Biochemist: The target is the bacillithiol system redox-active protein YtxJ: MLSEHVKELHKQEEWEEVLVRSQDHPVLLLKHSTTCPISARAYREFMAFVGSNASDPAQKMEYRIVKVIESRTLSRRIAEDTEVHHESPQVLLLDSGQVIQHTSHGKITRKRLLQWAQNPFG

The starting nanobody is: QVQLVESGGGSVQAGGSLRLSCAASGSISSFDYVGWFRQAPGKEREGVAALRVSNGRTYYANSVKGRFTVSLDNAKNTVYLQMNSLKPEDTALYYCAARVARAGGGRGVENFDYWGQGTQVTVSA

A model of the two together, with the target as the first chain:
Amino acid sequence: MLSEHVKELHKQEEWEEVLVRSQDHPVLLLKHSTTCPISARAYREFMAFVGSNASDPAQKMEYRIVKVIESRTLSRRIAEDTEVHHESPQVLLLDSGQVIQHTSHGKITRKRLLQWAQNPFG
Amino acid sequence: QVQLVESGGGSVQAGGSLRLSCAASGSISSFDYVGWFRQAPGKEREGVAALRVSNGRTYYANSVKGRFTVSLDNAKNTVYLQMNSLKPEDTALYYCAARVARAGGGRGVENFDYWGQGTQVTVSA
Repeated sequence: MLSEHVKELHKQEEWEEVLVRSQDHPVLLLKHSTTCPISARAYREFMAFVGSNASDPAQKMEYRIVKVIESRTLSRRIAEDTEVHHESPQVLLLDSGQVIQHTSHGKITRKRLLQWAQNPFG
Repeated sequence: QVQLVESGGGSVQAGGSLRLSCAASGSISSFDYVGWFRQAPGKEREGVAALRVSNGRTYYANSVKGRFTVSLDNAKNTVYLQMNSLKPEDTALYYCAARVARAGGGRGVENFDYWGQGTQVTVSA
């Protein structure tokens, strides 16, 4: 179940819009596998982070999910465009058309994502 | 080769203001980020403020948000840091830095390619 703040990517042009939107605000993208227990945990961590960060008016971040099995071609293009090796689950933090942070699997935690949001210098 | 030269540092009492300048020997438009870092004695160098050259978007450490303003004058190849409501904990050596445009990476210290020699800011209680 998606939060009102999270949009799922299905089409190439929606991904292209993410790159454009990232010129204005950071965009956090979760690559999610609906059949993987590790990805289910990462999904819960991601959604917990979104729930707290999206309610902060000082945090101007956008949130996206791509389902990597249902959208294989799009998932491959994202890896090609960002030059970040595909993993699932994986989060990518996009800013100005570039990935500035990424992590995968069990390292996807609400705590780590909060650190990314609150420190623009890494 | 680009050189960055900071100026405007000095001593001031808490609550005071200073404006730092950073002159670049070449065009700043070739960088994707320009900004300011600082290093207090015994501490790691940390980001203070940065500006994305292409669109003017600014980034601030939480400790300086609302008090410091970074800006860029393209005509003068100069980056400024206006520091208001200064506190003793702002005491540090302030460095100007620039990042060559490239894919990937963030705004951390390790991603900036050119650095000035620094200008000292001292804030007394």

Structural biologist: All structures and binding effects here are computed, not measured.

Biochemist: Numbering sequentially along each chain, what does G108H in the binder's CDR3 do?

Structural biologist: Predicted binding is weaker. The glycine makes a backbone hydrogen bond with target F121, whereas the histidine variant cannot be placed reliably. The ring may be too bulky here. The starting design remains our template.

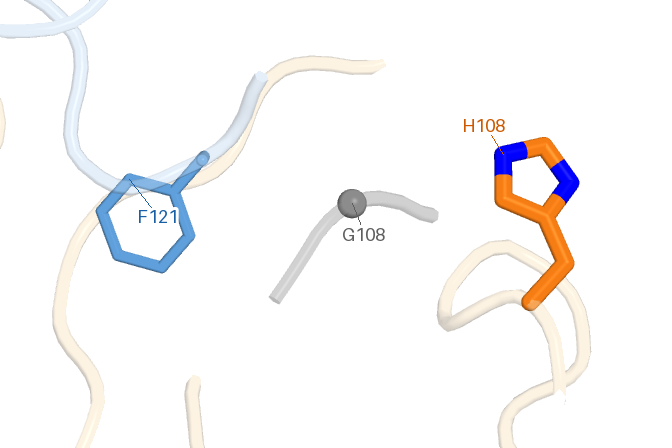
G108H near target F121, with the variant overlaid on the earlier pose, the old side chain gray, the new one orange and target residues blue. Here and below, any dashes link polar atoms that lie close in one sampled model; the discussion ignores those that don't recur across predictions.

Biochemist: What about D32E+R107M, in CDR1 and CDR3?

Structural biologist: That design is more likely to bind, by the model, and becomes the template. Binder residue 32 only grazes target Q98 either way. R107 forms a salt bridge with target D95, hydrogen-bonds to P120's backbone and rests against P120 and F121. Methionine gives up those polar links, keeps the packing, and adds both packing and a backbone hydrogen bond with target I100.

The pose shifts too: binder R52 meets target Q98, binder N62 and G104 bond to target Q118 and E83 respectively, and binder Y59 leaves target P120. A nonpolar side chain plausibly suits this patch, but neither replacement can be credited alone.

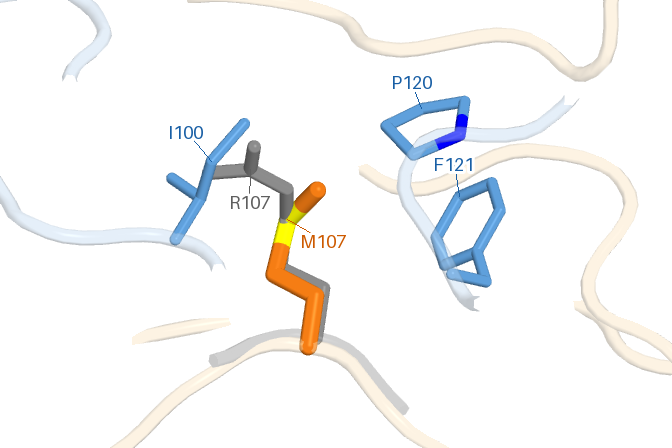
R107M with target I100, P120 and F121, the old binder overlaid on the new pose.

Biochemist: And arginine in CDR3, with G108R?

Structural biologist: It weakens predicted binding. Glycine skims target Q101 and F121, and arginine merely skims H102 and F121. Although binder E32 gains a hydrogen bond to target Q98, binder G104 loses its bond to target H102, and M107 its packing against target I100. The larger residue seems to unsettle the loop.

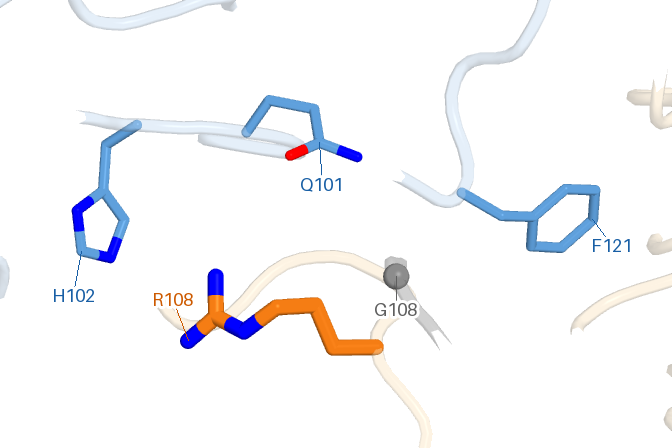
G108R beside target Q101, H102 and F121.

Biochemist: How does G105I, in the same loop, fare?

Structural biologist: By the model, it is far less likely to bind. The glycine only brushes target V99, and isoleucine leaves no dependable pose. This template may need flexibility there, though the contacts don't show why.

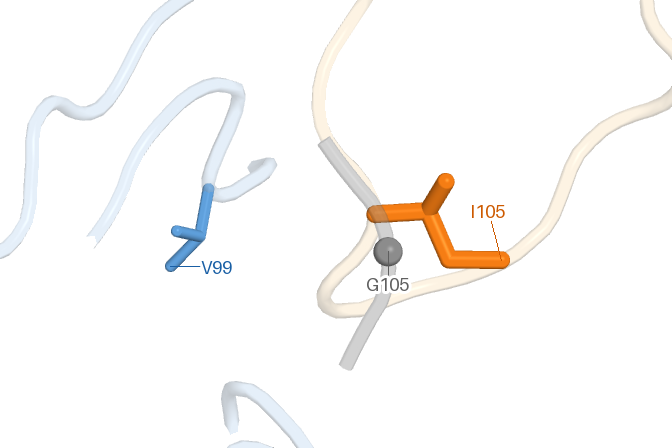
G105I beside target V99.

Biochemist: What happens with A103P, also in CDR3?

Structural biologist: Predicted binding is stronger, so the proline is carried forward. Both residues make only glancing contact with target E83, but binder G106 gains a backbone hydrogen bond with target V99. Proline restricts the backbone and may hold the loop in a suitable shape.

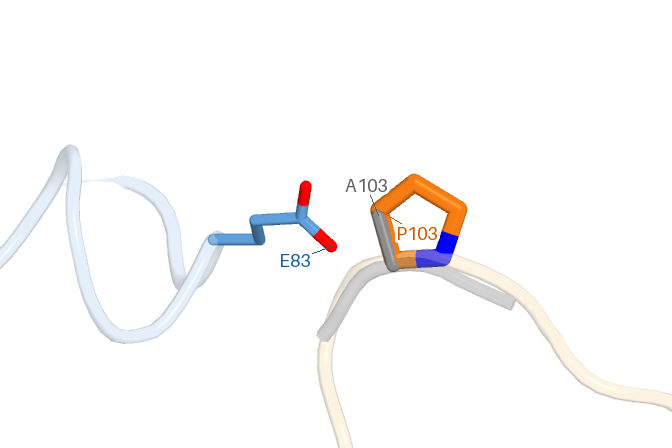
A103P beside target E83.

Biochemist: And E32S+G104L, spanning CDR1 and CDR3?

Structural biologist: The pair makes predicted binding far weaker. In the template, E32 hardly reaches target Q98, while G104's backbone hydrogen-bonds to target E83 and H102. The variant has no trustworthy pose, and this step cannot separate the two replacements.

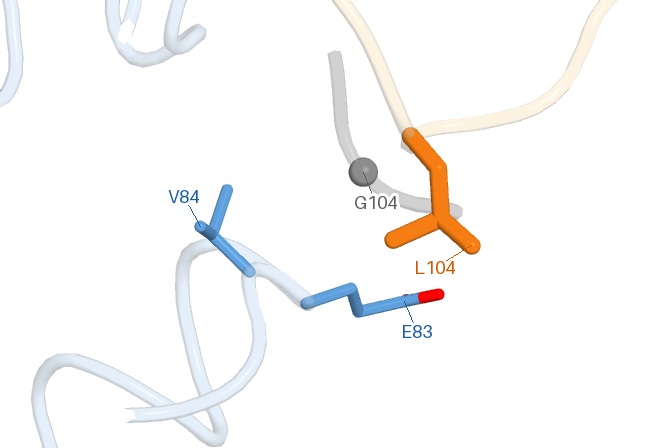
G104L, from E32S+G104L, with target E83 and V84.

Biochemist: What does G104L do alone?

Structural biologist: It too is far less likely to bind, by the model, and again cannot be placed reliably. Leucine is therefore enough to do the damage. The bonds to target E83 and H102 probably require a close approach or backbone bend that glycine allows.

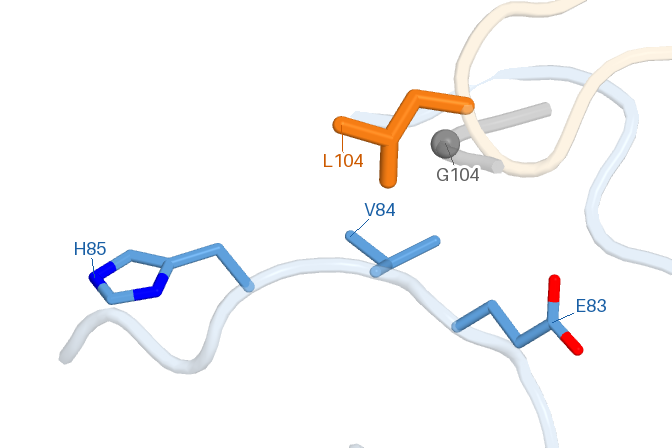
G104L with target E83, V84 and H85.

Biochemist: What comes of M107I in CDR3?

Structural biologist: Predicted binding strengthens, and isoleucine joins the template. Like methionine, it bonds to target I100 through the backbone and nestles against I100, P120 and F121. Elsewhere, binder R57 gains packing against target S96 and binder N62 bonds to target A117's backbone, while G106 loses its bond to target V99. The stiffer, branched side chain may fit the same nonpolar patch more snugly.

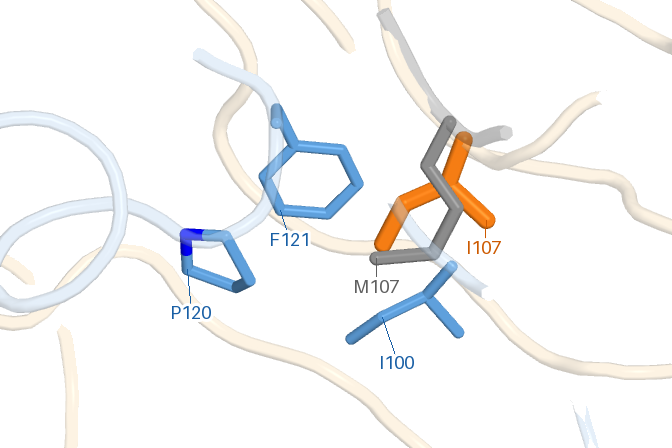
M107I against target I100, P120 and F121.

Biochemist: How about R57T, in CDR2?

Structural biologist: By the model, this variant is more likely to bind, and it becomes the template. Arginine has a salt bridge with target D95, plus a hydrogen bond and packing with S96. Threonine only grazes S96. Those losses don't explain the gain, though a long, flexible side chain may be costly to pin down here.

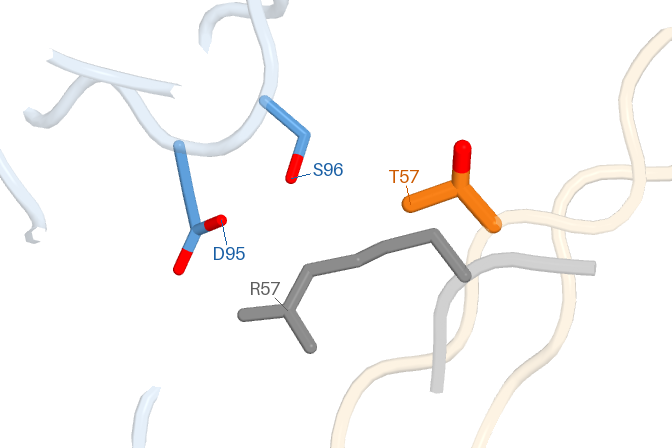
R57T near target D95 and S96.

Biochemist: Back in CDR3, what does I107L do?

Structural biologist: Predicted binding is far weaker. Leucine retains the backbone bond with target I100 and the packing against I100 and F121, but loses P120. Since the two side chains are isomers, shape appears to matter as well as hydrophobicity.

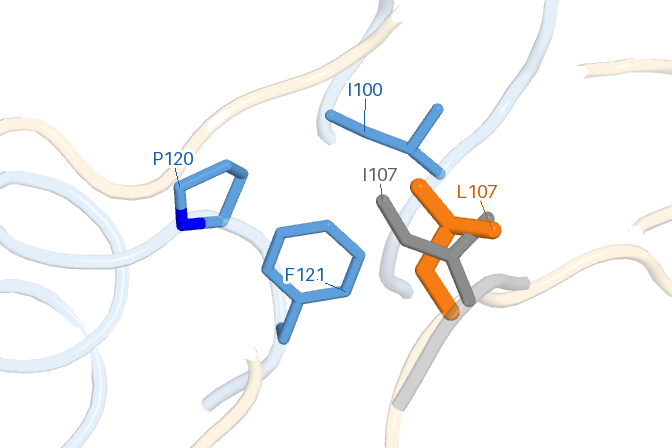
I107L with target I100, P120 and F121.

Biochemist: And R52P in CDR2?

Structural biologist: The model makes it far less likely to bind. Arginine lies against target Q98 and hydrogen-bonds to it, while proline has no lasting target contact. Binder Y33 picks up a bond to Q98 and binder T57 engages target S96, but N62 loses its backbone bond with target Q118. Besides removing contacts, proline may distort CDR2.

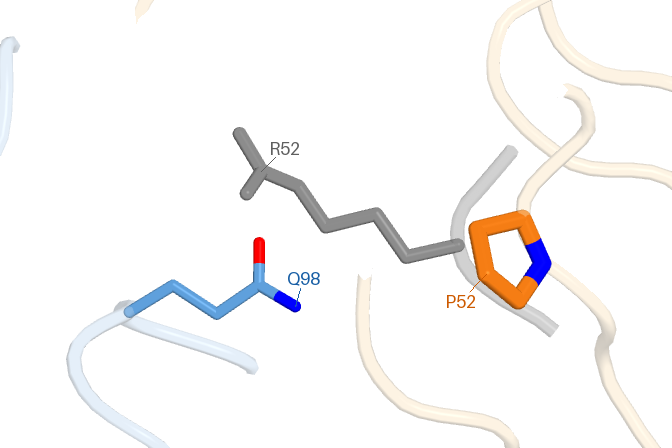
R52P near target Q98.

Biochemist: What about T57K, in that same loop?

Structural biologist: Predicted binding is weaker, even though lysine hydrogen-bonds to and presses against target S96, which threonine scarcely reaches. The contacts don't account for that, but both long, positive residues tried here fare worse than threonine.

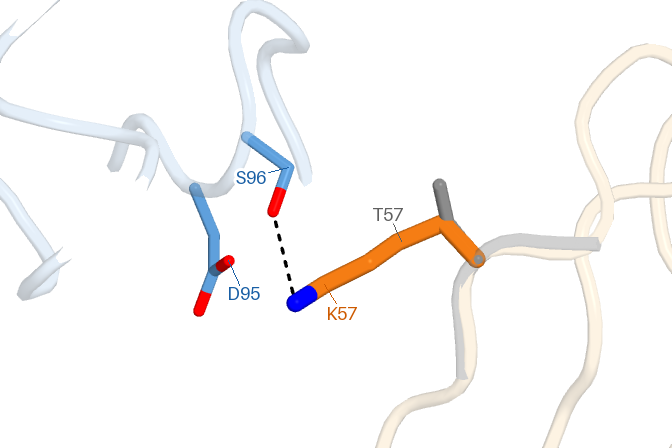
T57K near target D95 and S96.

Biochemist: How does Y59Q, further along CDR2, turn out?

Structural biologist: It is less likely to bind, by the model. Tyrosine bonds to target D95's backbone and lies against D95 and I100. Glutamine still bonds to and touches D95, but exchanges I100 for F121. The aromatic ring probably covers this partly nonpolar surface better.

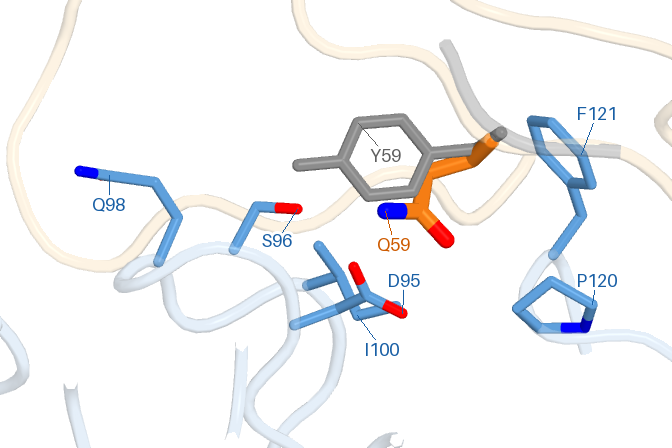
Y59Q among target D95, S96, Q98, I100, P120 and F121.

Biochemist: And A50P+G108V, in CDR2 and CDR3?

Structural biologist: Together they leave predicted binding far weaker, with no reliable pose. In the template, A50 sits against target F121, and G108 lightly touches target I100, Q101 and F121. Proline could disturb the backbone or valine could crowd the interface, but this step cannot tell which.

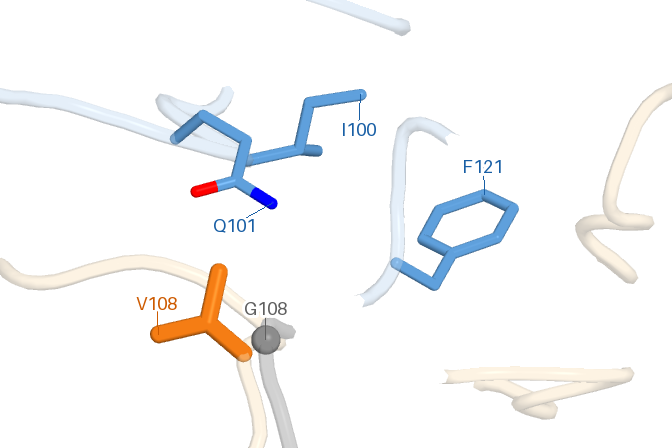
G108V with target I100, Q101 and F121.

Biochemist: What does G105I do on the current template?

Structural biologist: Predicted binding is about the same, so the template keeps glycine. That glycine brushes target V99 and H102, and isoleucine only H102. Binder P103 gains packing against target E83, and binder V109 a backbone bond with target F121, perhaps offsetting G104's lost bond to E83. Given its large penalty earlier, this replacement's effect seems to depend on the surrounding sequence.

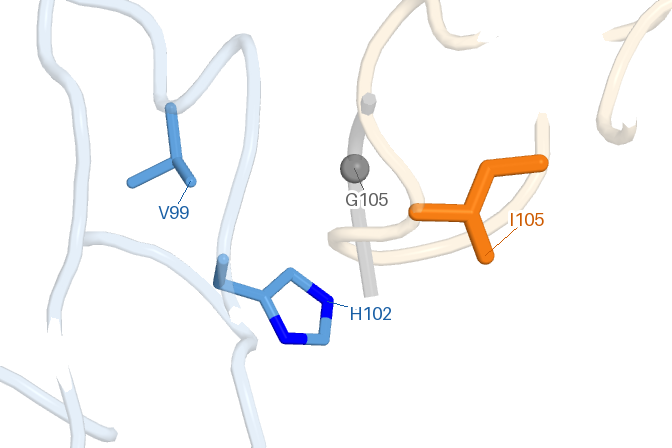
G105I near target V99 and H102.

Biochemist: Which design comes out best overall?

Structural biologist: The one carrying D32E+R57T+A103P+R107I, which has a confidently modelled interface and far stronger predicted binding than the start: QVQLVESGGGSVQAGGSLRLSCAASGSISSFEYVGWFRQAPGKEREGVAALRVSNGTTYYANSVKGRFTVSLDNAKNTVYLQMNSLKPEDTALYYCAARVARPGGGIGVENFDYWGQGTQVTVSA

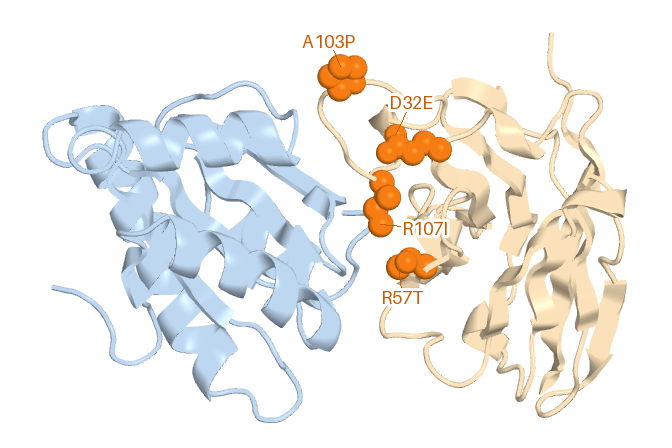
The final complex, with the target pale blue, the binder pale orange and side chains that differ from the start as orange spheres.

Biochemist: So what does this target want from a binder?

Structural biologist: The predictions favor a CDR3 whose backbone does much of the bonding: binder G104 with target E83 and H102, G106 with target V99 in the final model, and I107 with target I100. They prefer isoleucine at 107 to cover target I100, P120 and F121, with proline at binder position 103 and glycine at 104 and 108.

In CDR2, they favor A50 against target F121, R52 at target Q98, aromatic Y59 across target D95 and I100, and a short threonine at 57. Framework residues G47, A61 and N62 add contacts along target A117 to N119.

They argue against leucine at binder positions 104 or 107, bulk at 108, proline at 52, glutamine at 59 and long, positive side chains at 57, even when those add contacts.